Target, a nuclear transport factor 2 family protein from Actinomycetota (possibly one domain of it): MAHPNEEVARSATEALSKGDMEGFLSHHTEDTVVHFPGRGPLAGDYKGRDGVAQMFQKQMTMLDAPPRIETHDILANDDHAVVLNNVSASRKGKTLDQQQVVVLHIKGGKIAEVWLQFSDQQAMDEMASS

Starting binder, a 79-residue minibinder: SIEDALREAFDELAEAIRNGKDSSDLKEIADRYGFEDDPRLAYLISIFIVRIAIKGPDLDSEEADSLRREFMESVRLIQ

Co-folded model of the target and the binder:
């Protein structure tokens, strides 16, 4: 039987994969925070649902196409969920394929805080800066 | 011009949200403007629909102008 927080993470992930930004953000608290790692132009903290929308807005101005995200597992307990993704992104004709871990802090069935982690952060920073 | 059409689409979407229209109504508005088959533009439009909706009926003219400017700049960056 799947943990309820696994279903929250799954529903949010499915919304994002369909381009349903409203559905995706509806699974977040109003004061949610996303931490984008590294030292590139996307790195930083994005606060609130509007801040998260701005993160995706900025990302899309940098990529040749929407990134491909392929989820292969979701794990959860009462406080957190972890989403294990394979991600493919292209910028200026160059493609970076890597693994991504998304850590979610879930409060009351809503995503309150997010940490993104990438398997090759240096390659991501170099691509984003090129 | 495409720029004029995009500006008109933004203004129509903002007004629809102010009037409490739902997501299916907003999608119809976006479809009517016949946006290019560009996945990045389609994605940006979906983002801006949400950003307008987050403000809701309380979106004032200054905020709408700011969001429109951000939208047009984002479109220019992907062109």
């Amino acid at each position: 039987m799947a943990h309820p927080n696994e279903e929250v993470a799954r529903s949010a992930t499915e919304a994002l994969s369909k381009g349903d930004m409203e559905g995706f953000l509806s699974h977040h608290t109003e004061d949610t925070v996303v931490h984008f790692p590294g030292r590139g132009p996307l790195a930083g903290d994005y606060k609130g649902r509007d801040g998260v929308a701005q993160m995706f807005q900025k990302q899309m101005t940098m990529l040749d196409a929407p990134p491909r995200i392929e989820t292969h597992d979701i794990l959860a307990n009462d406080d957190h969920a972890v989403v294990l993704n394979n991600v493919s992104a292209s910028r200026k004709g160059k493609t970076l394929d890597q693994q991504q871990v998304v850590v979610l802090h879930i409060k009351g069935g809503k995503i309150a805080e997010v940490w993104l982690q990438f398997s090759d952060q240096q390659a991501m920073d170099e691509m984003a800066s090129s | 011009s495409i720029e004029d059409a995009l500006r008109e689409a933004f203004d129509e979407l903002a007004e629809a949200i102010r009037n409490g229209k739902d997501s299916s109504d907003l999608k119809e508005i976006a479809d009517r403007y016949g946006f290019e088959d560009d996945p990045r533009l389609a994605y940006l439009i979906s983002i801006f629909i949400v950003r307008i909706a987050i403000k809701g009926p309380d979106l004032d003219s200054e905020e709408a102008d700011s969001l429109r400017r951000e939208f047009m700049e984002s479109v220019r960056l992907i062109q």

The site was largely helical. Binder helix 3 lay across the target's M21 and E22 and the stretch from R49 to M60, reaching loop residue A65. Helix 4 met the target's Q57 and T61. All structures and outcomes here were computed, and none was verified by experiment.

## Mutant 1: P39V, I47L

Binder P39 had no steady target contact, while I47 packed against the target's A53, F56 and Q57. Computed against the running best, still the starting binder, the pair was strongly negative for binding. No reliable pose emerged. Leucine's different branching may have fitted poorly, but replacing proline could also have altered helix 3.

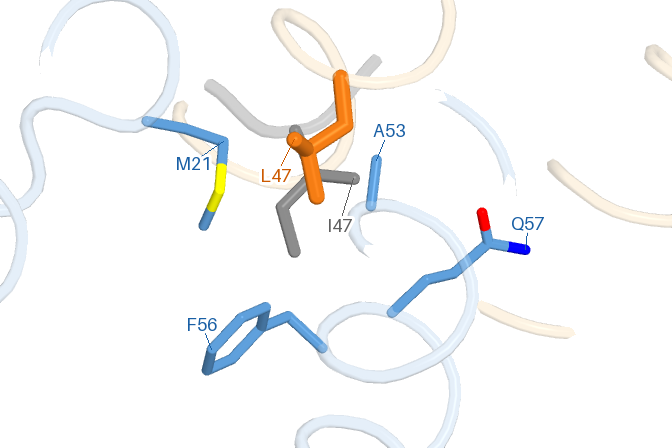
I47L overlaid on the earlier pose near target A53, F56 and Q57, with the old side chain gray, the new one orange and target residues blue. In every panel, a dashed line is a polar contact in that particular model; the text counts only contacts that most of the models share.

## Mutant 2: R51H, E70L

Binder R51 formed a salt bridge with target D50, packed against A53 and Q54, and hydrogen-bonded to Q57, as did binder E70. Computationally, the mutant bound far less favorably than the running best. Its placement was uncertain. Histidine lacks arginine's reach and leucine cannot hydrogen-bond through its side chain, so either could have been responsible.

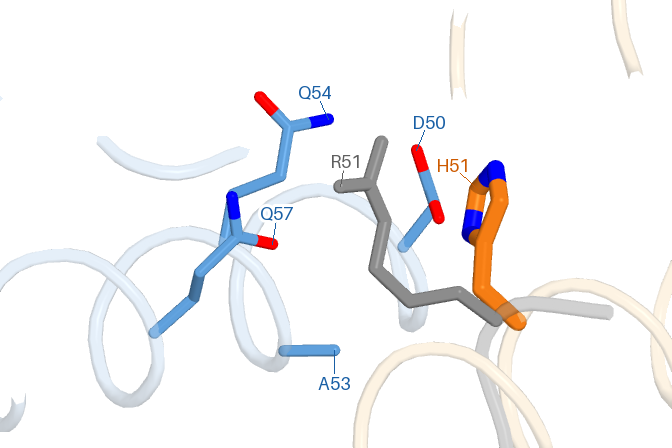
R51H overlaid on the earlier pose near target D50, A53, Q54 and Q57.

## Mutant 3: R51Y

The binder arginine linking target D50 and Q57 was replaced alone. In the model, R51Y seemed to hurt binding badly. No dependable complex formed, suggesting that a neutral ring could not substitute for a long, positive side chain beside D50.

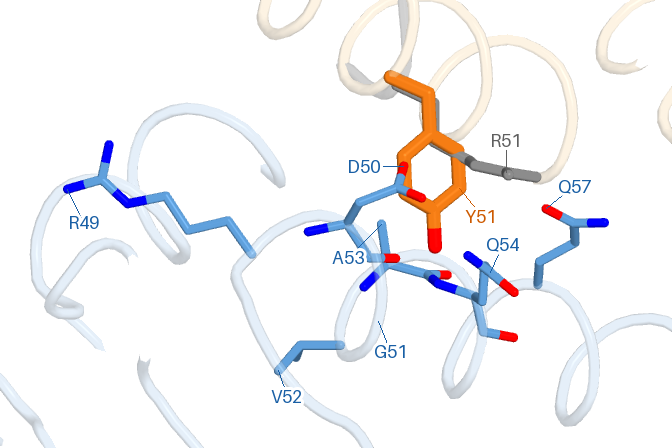
R51Y overlaid on the earlier pose near target D50, A53, Q54 and Q57.

## Mutant 4: I54L, E70T

Binder I54 rested against target R49 and D50, and E70 hydrogen-bonded to Q57. The predicted effect on binding was strongly negative. The pose was unresolved. Threonine may have been too short to reach Q57, though neither mutation was isolated.

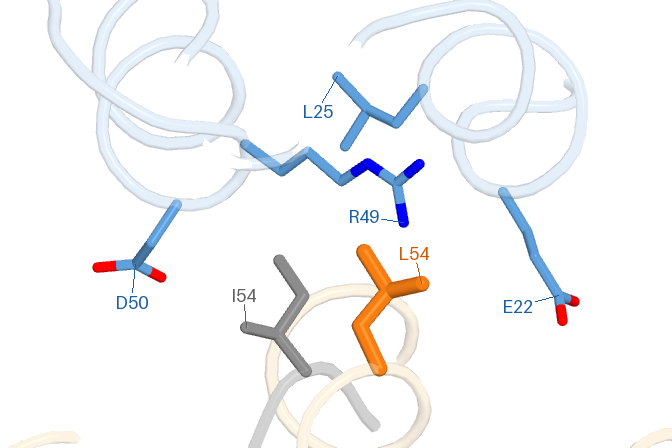
I54L overlaid on the earlier pose near target E22, L25, R49 and D50.

## Mutant 5: L77F

Binder L77, on helix 4, packed against target T61. Computed against the running best, L77F was heavily negative for binding. The binder had no convincing placement, perhaps because a rigid ring was too bulky here.

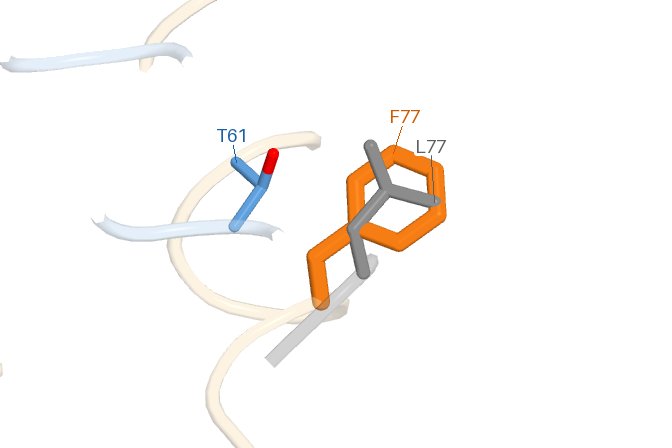
L77F beside target T61.

## Mutant 6: F48T

Binder F48 lay against target Q57. Computationally, the binder carrying F48T bound much less favorably than the running best. No trustworthy pose remained. Small, polar threonine probably could not replace the ring's broad packing surface.

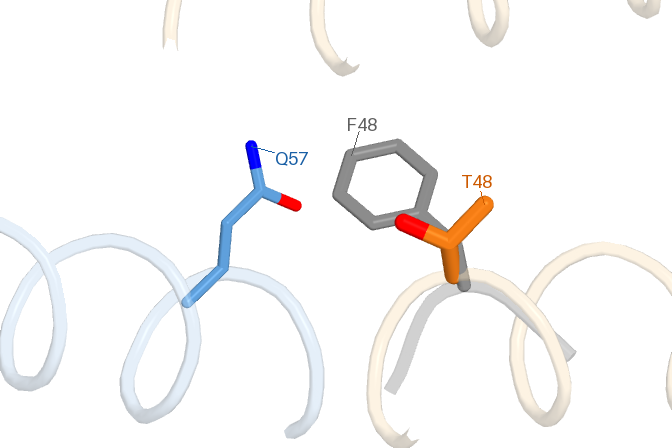
F48T overlaid on the earlier pose near target Q57.

## Mutant 7: I54R, I78T

Binder I54 touched target R49 and D50, and I78 touched T61. The pair seemed to hurt predicted binding severely. The complex was poorly defined. Arginine may have been repelled by target R49, or threonine may have offered T61 too little nonpolar surface.

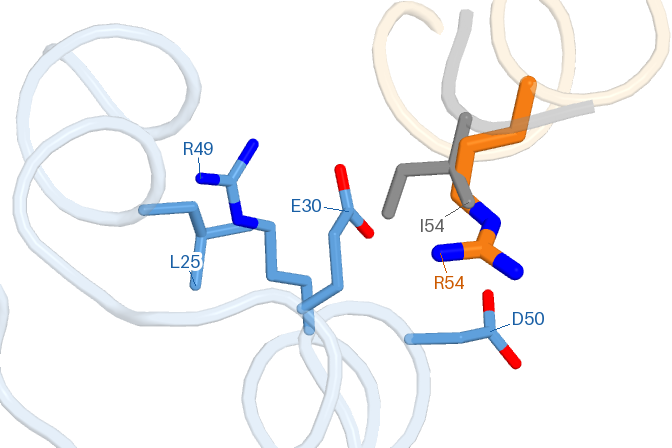
I54R near target L25, E30, R49 and D50.

## Mutant 8: Y43I, F48N

Binder Y43 packed against target M60, and F48 against Q57. The modelled effect on binding was sharply negative, with no credible pose. Removing both rings plausibly stripped too much packing from helix 3.

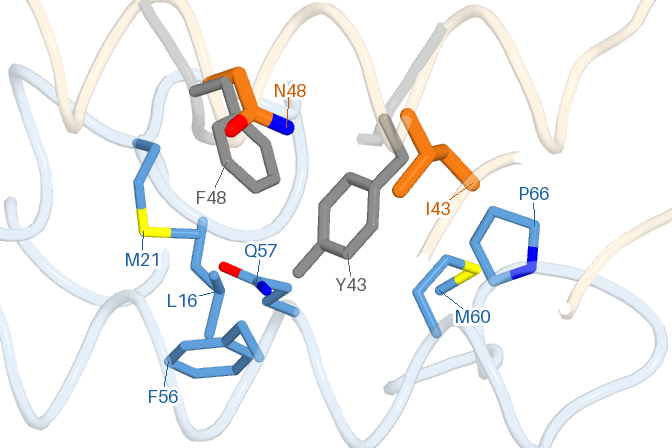
Y43I and F48N overlaid on the earlier pose near target F56, Q57, M60 and P66.

## Mutant 9: V50G, I54L

Binder V50 packed against target M21 and E22, and I54 against R49 and D50. Computed against the running best, the pair was positive for binding and was carried forward.

G50 only grazed the target, while L54 added L25 to its contacts. Binder S46 gained hydrogen bonds to the backbone of target G19 and M21, and binder A53 met E22. Removing valine's side chain may have let the helix settle closer, although neither mutation could be credited alone.

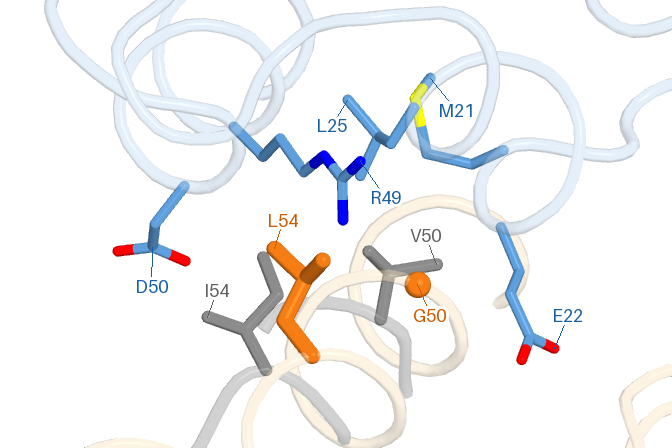
V50G and I54L near target M21, E22, L25, R49 and D50.

## Mutant 10: S46Q

Binder S46 hydrogen-bonded to the backbone of target G19 and M21. Computationally, the binder carrying S46Q bound far more favorably, and it became the running best. Q46 packed against G19 and made neither hydrogen bond. An amide may have covered this loop better, but the contacts did not explain so large a gain.

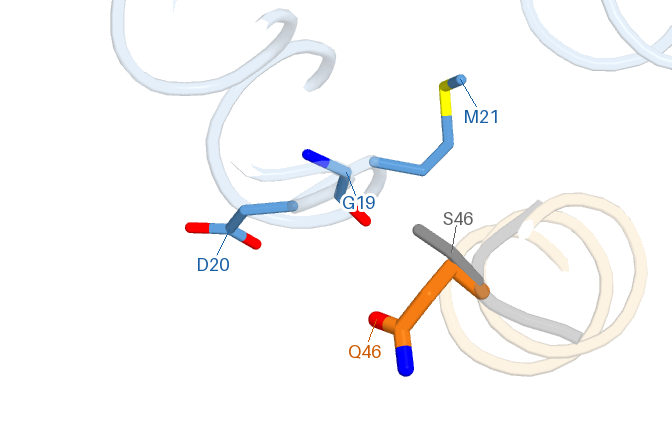
S46Q near target G19, D20 and M21.

## Mutant 11: Q46N, I52L

Binder Q46 rested on target G19, and I52 had no steady target contact. The pair seemed to help predicted binding, and both mutations were kept.

N46 still packed against G19 and also hydrogen-bonded to its backbone, suggesting that the shorter amide suited the spacing. L52 stayed off the target but could have acted indirectly. Binder F48 regained packing against target Q57 as binder F71 lost it.

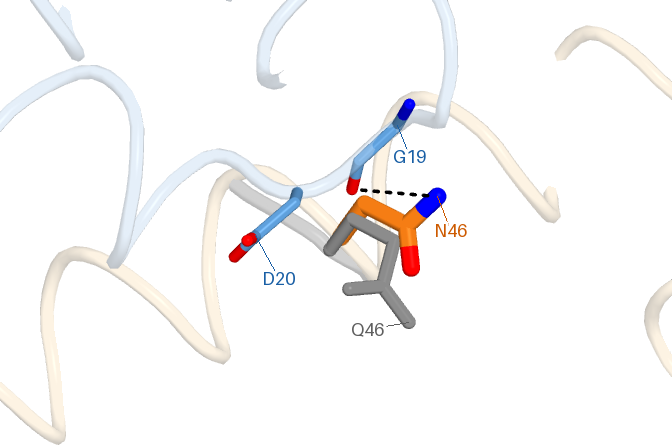
Q46N near target G19 and D20.

## Mutant 12: L54I, E70Y

Binder L54 packed against target L25, R49 and D50, while E70 by now only brushed Q57. The computed effect on binding was strongly negative. I54 kept all three partners, and Y70 packed against Q57. Suspicion fell on tyrosine crowding Q57, although the mutations were not separated.

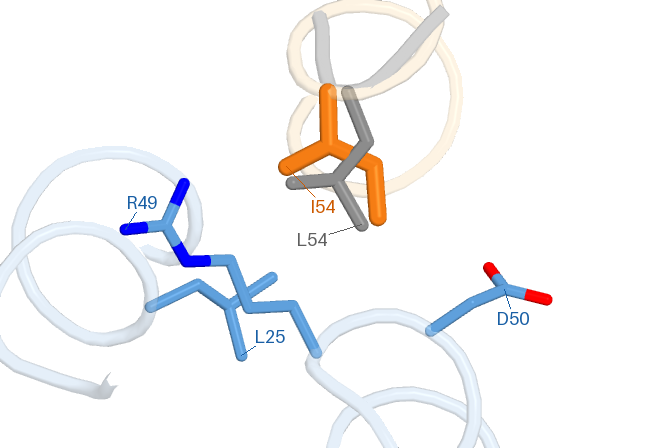
L54I near target L25, R49 and D50.

## Mutant 13: F48N, A53I

Binder F48 packed against target Q57, and binder A53 against E22. Computed against the running best, the pair was deeply negative for binding.

N48 hydrogen-bonded to Q57, which also gained contacts with binder E70 and S74, and I53 still touched E22. However, binder S23 lost E22 and R51 lost Q54. Either the missing ring or the bulkier isoleucine could have unsettled the fit.

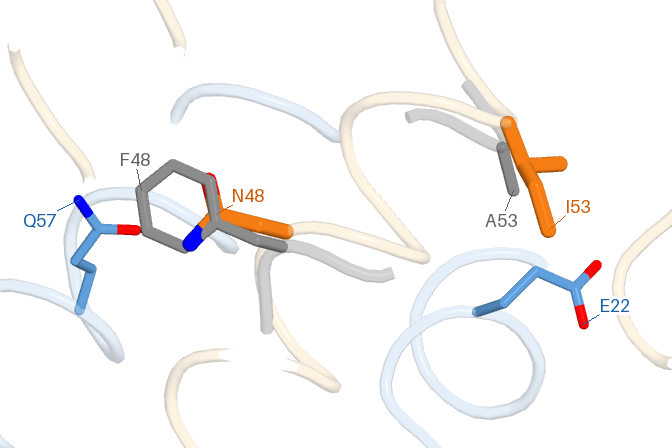
F48N and A53I near target E22 and Q57.

## Mutant 14: F48N

The binder ring against target Q57 was exchanged for asparagine alone. Computationally, this mutant bound far less favorably than the running best.

N48 hydrogen-bonded to Q57, but the pose shifted. Binder S23 lost its packing on E22, R51 lost Q54, and R40 lost a hydrogen bond to the backbone of target L63. As F48T had suggested, the ring probably helped seat the binder in a way a small polar group could not.

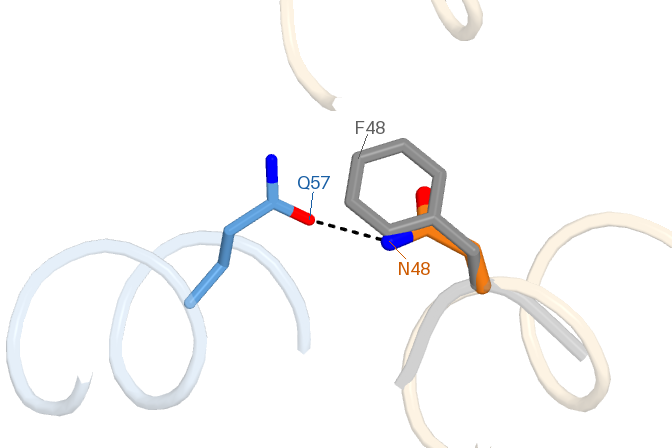
F48N beside target Q57.

## Mutant 15: G50V, L54I

These mutations restored two starting residues. Binder G50 had skimmed target M21, E22 and L25, and L54 had packed against L25, R49 and D50. The pair seemed not to matter for predicted binding, and the running best stayed.

V50 packed against M21 and E22 again, while I54 lacked the L25 contact. Binder S23 and A53 lost packing on E22, and N46 on G19. The gains and losses apparently balanced, so the benefit of G50 with L54 seemed to depend on the surrounding sequence.

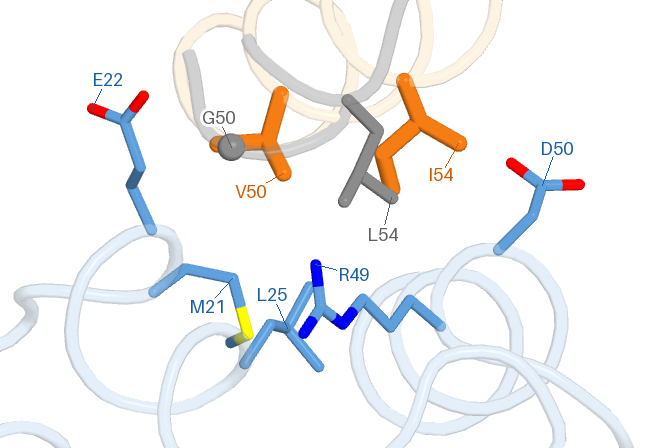
G50V and L54I near target M21, E22, L25, R49 and D50.

## Mutant 16: S23A, S24D

On helix 2, binder S23 packed against and hydrogen-bonded to target E22, while S24 had no steady target contact. The predicted effect on binding was positive, and both mutations were carried forward.

A23 kept the packing without the hydrogen bond, and D24 stayed off the target. Binder K27 gained a salt bridge with target D20, while binder A53 lost E22. A small adjustment of helix 2 may have enabled the charge pair, though either mutation could have caused it.

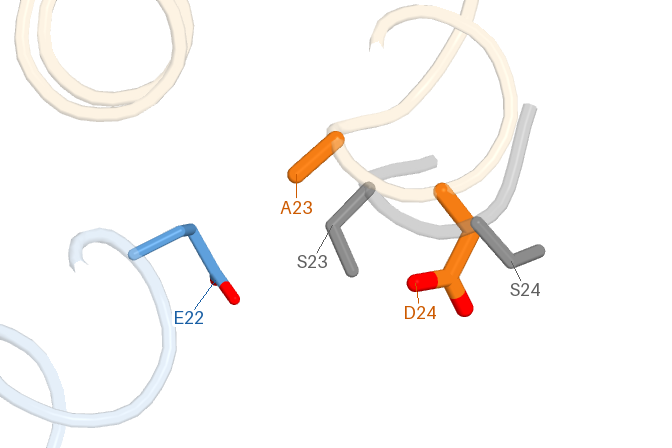
S23A and S24D with target E22.

## Mutant 17: N46Q, F48N

Binder N46 packed against target G19 and hydrogen-bonded to its backbone, and F48 lay against Q57. Computed against the running best, the pair was strongly negative for binding.

Q46 scarcely reached G19 and M21. N48 hydrogen-bonded to Q57, but the R40 bond to L63 and R51 packing on Q54 vanished again. Since Q46 had served well earlier, F48N was the likelier cause.

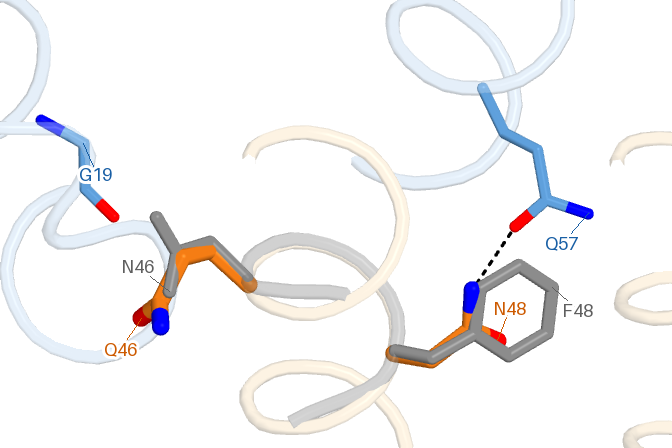
N46Q and F48N near target G19 and Q57.

## Mutant 18: Y43F, F48N

Binder Y43 packed against target M60 and P66, and F48 against Q57. Computationally, the mutant bound much less favorably than the running best.

F43 added M21 and F56 to its contacts, and N48 hydrogen-bonded to Q57. However, binder A23 lost E22, K27 lost D20, and R40 lost M60. The wider packing at position 43 apparently could not offset removing the F48 ring.

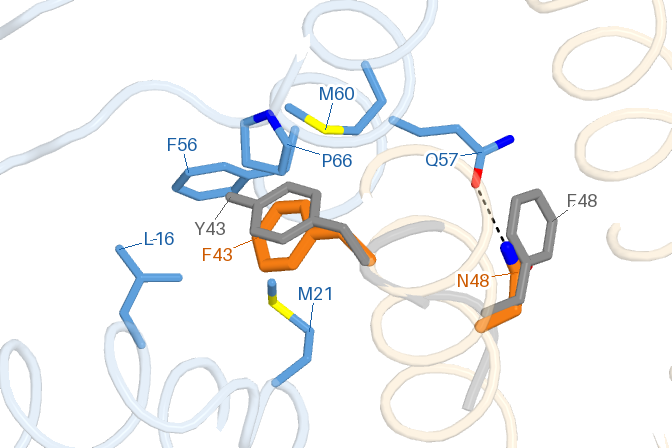
Y43F and F48N near target M21, F56, Q57, M60 and P66.

## Final design

The overall best was mutant 16: SIEDALREAFDELAEAIRNGKDADDLKEIADRYGFEDDPRLAYLINIFIGRLALKGPDLDSEEADSLRREFMESVRLIQ

It differed from the start by S23A, S24D, S46N, V50G, I52L and I54L. It was predicted to bind far better, with a confidently modelled interface.

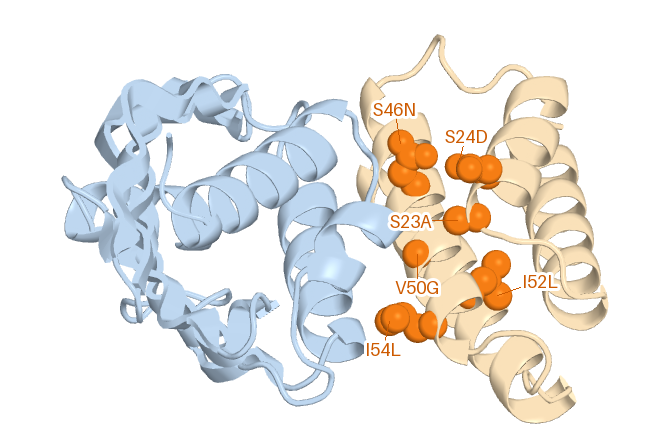
The final complex, with the target pale blue, the binder pale orange and side chains changed from the start as orange spheres.

## What the target wanted

The predictions favored a helix 3 with F48 against target Q57 and a long, positive R51 bridging D50 and Q57. Around these, I47 covered A53 and F56, Y43 covered M60 and P66, and R40 bonded to the backbone of L63 and D64. On helix 4, E70 and S74 offered Q57 hydrogen bonds, while aliphatic L77 and I78 met T61. The cases for I47, Y43, E70 and I78 rested only on paired mutations, and R40 and S74 were never varied.

At the other edge, the predictions favored an amide at binder position 46 against target G19, and helix 2 placed so that K27 reached D20. Positions 50 and 54 accepted glycine with leucine or valine with isoleucine.

The clearest things to avoid were tyrosine at 51, phenylalanine at 77, and a small polar residue at 48, even one that gained a hydrogen bond.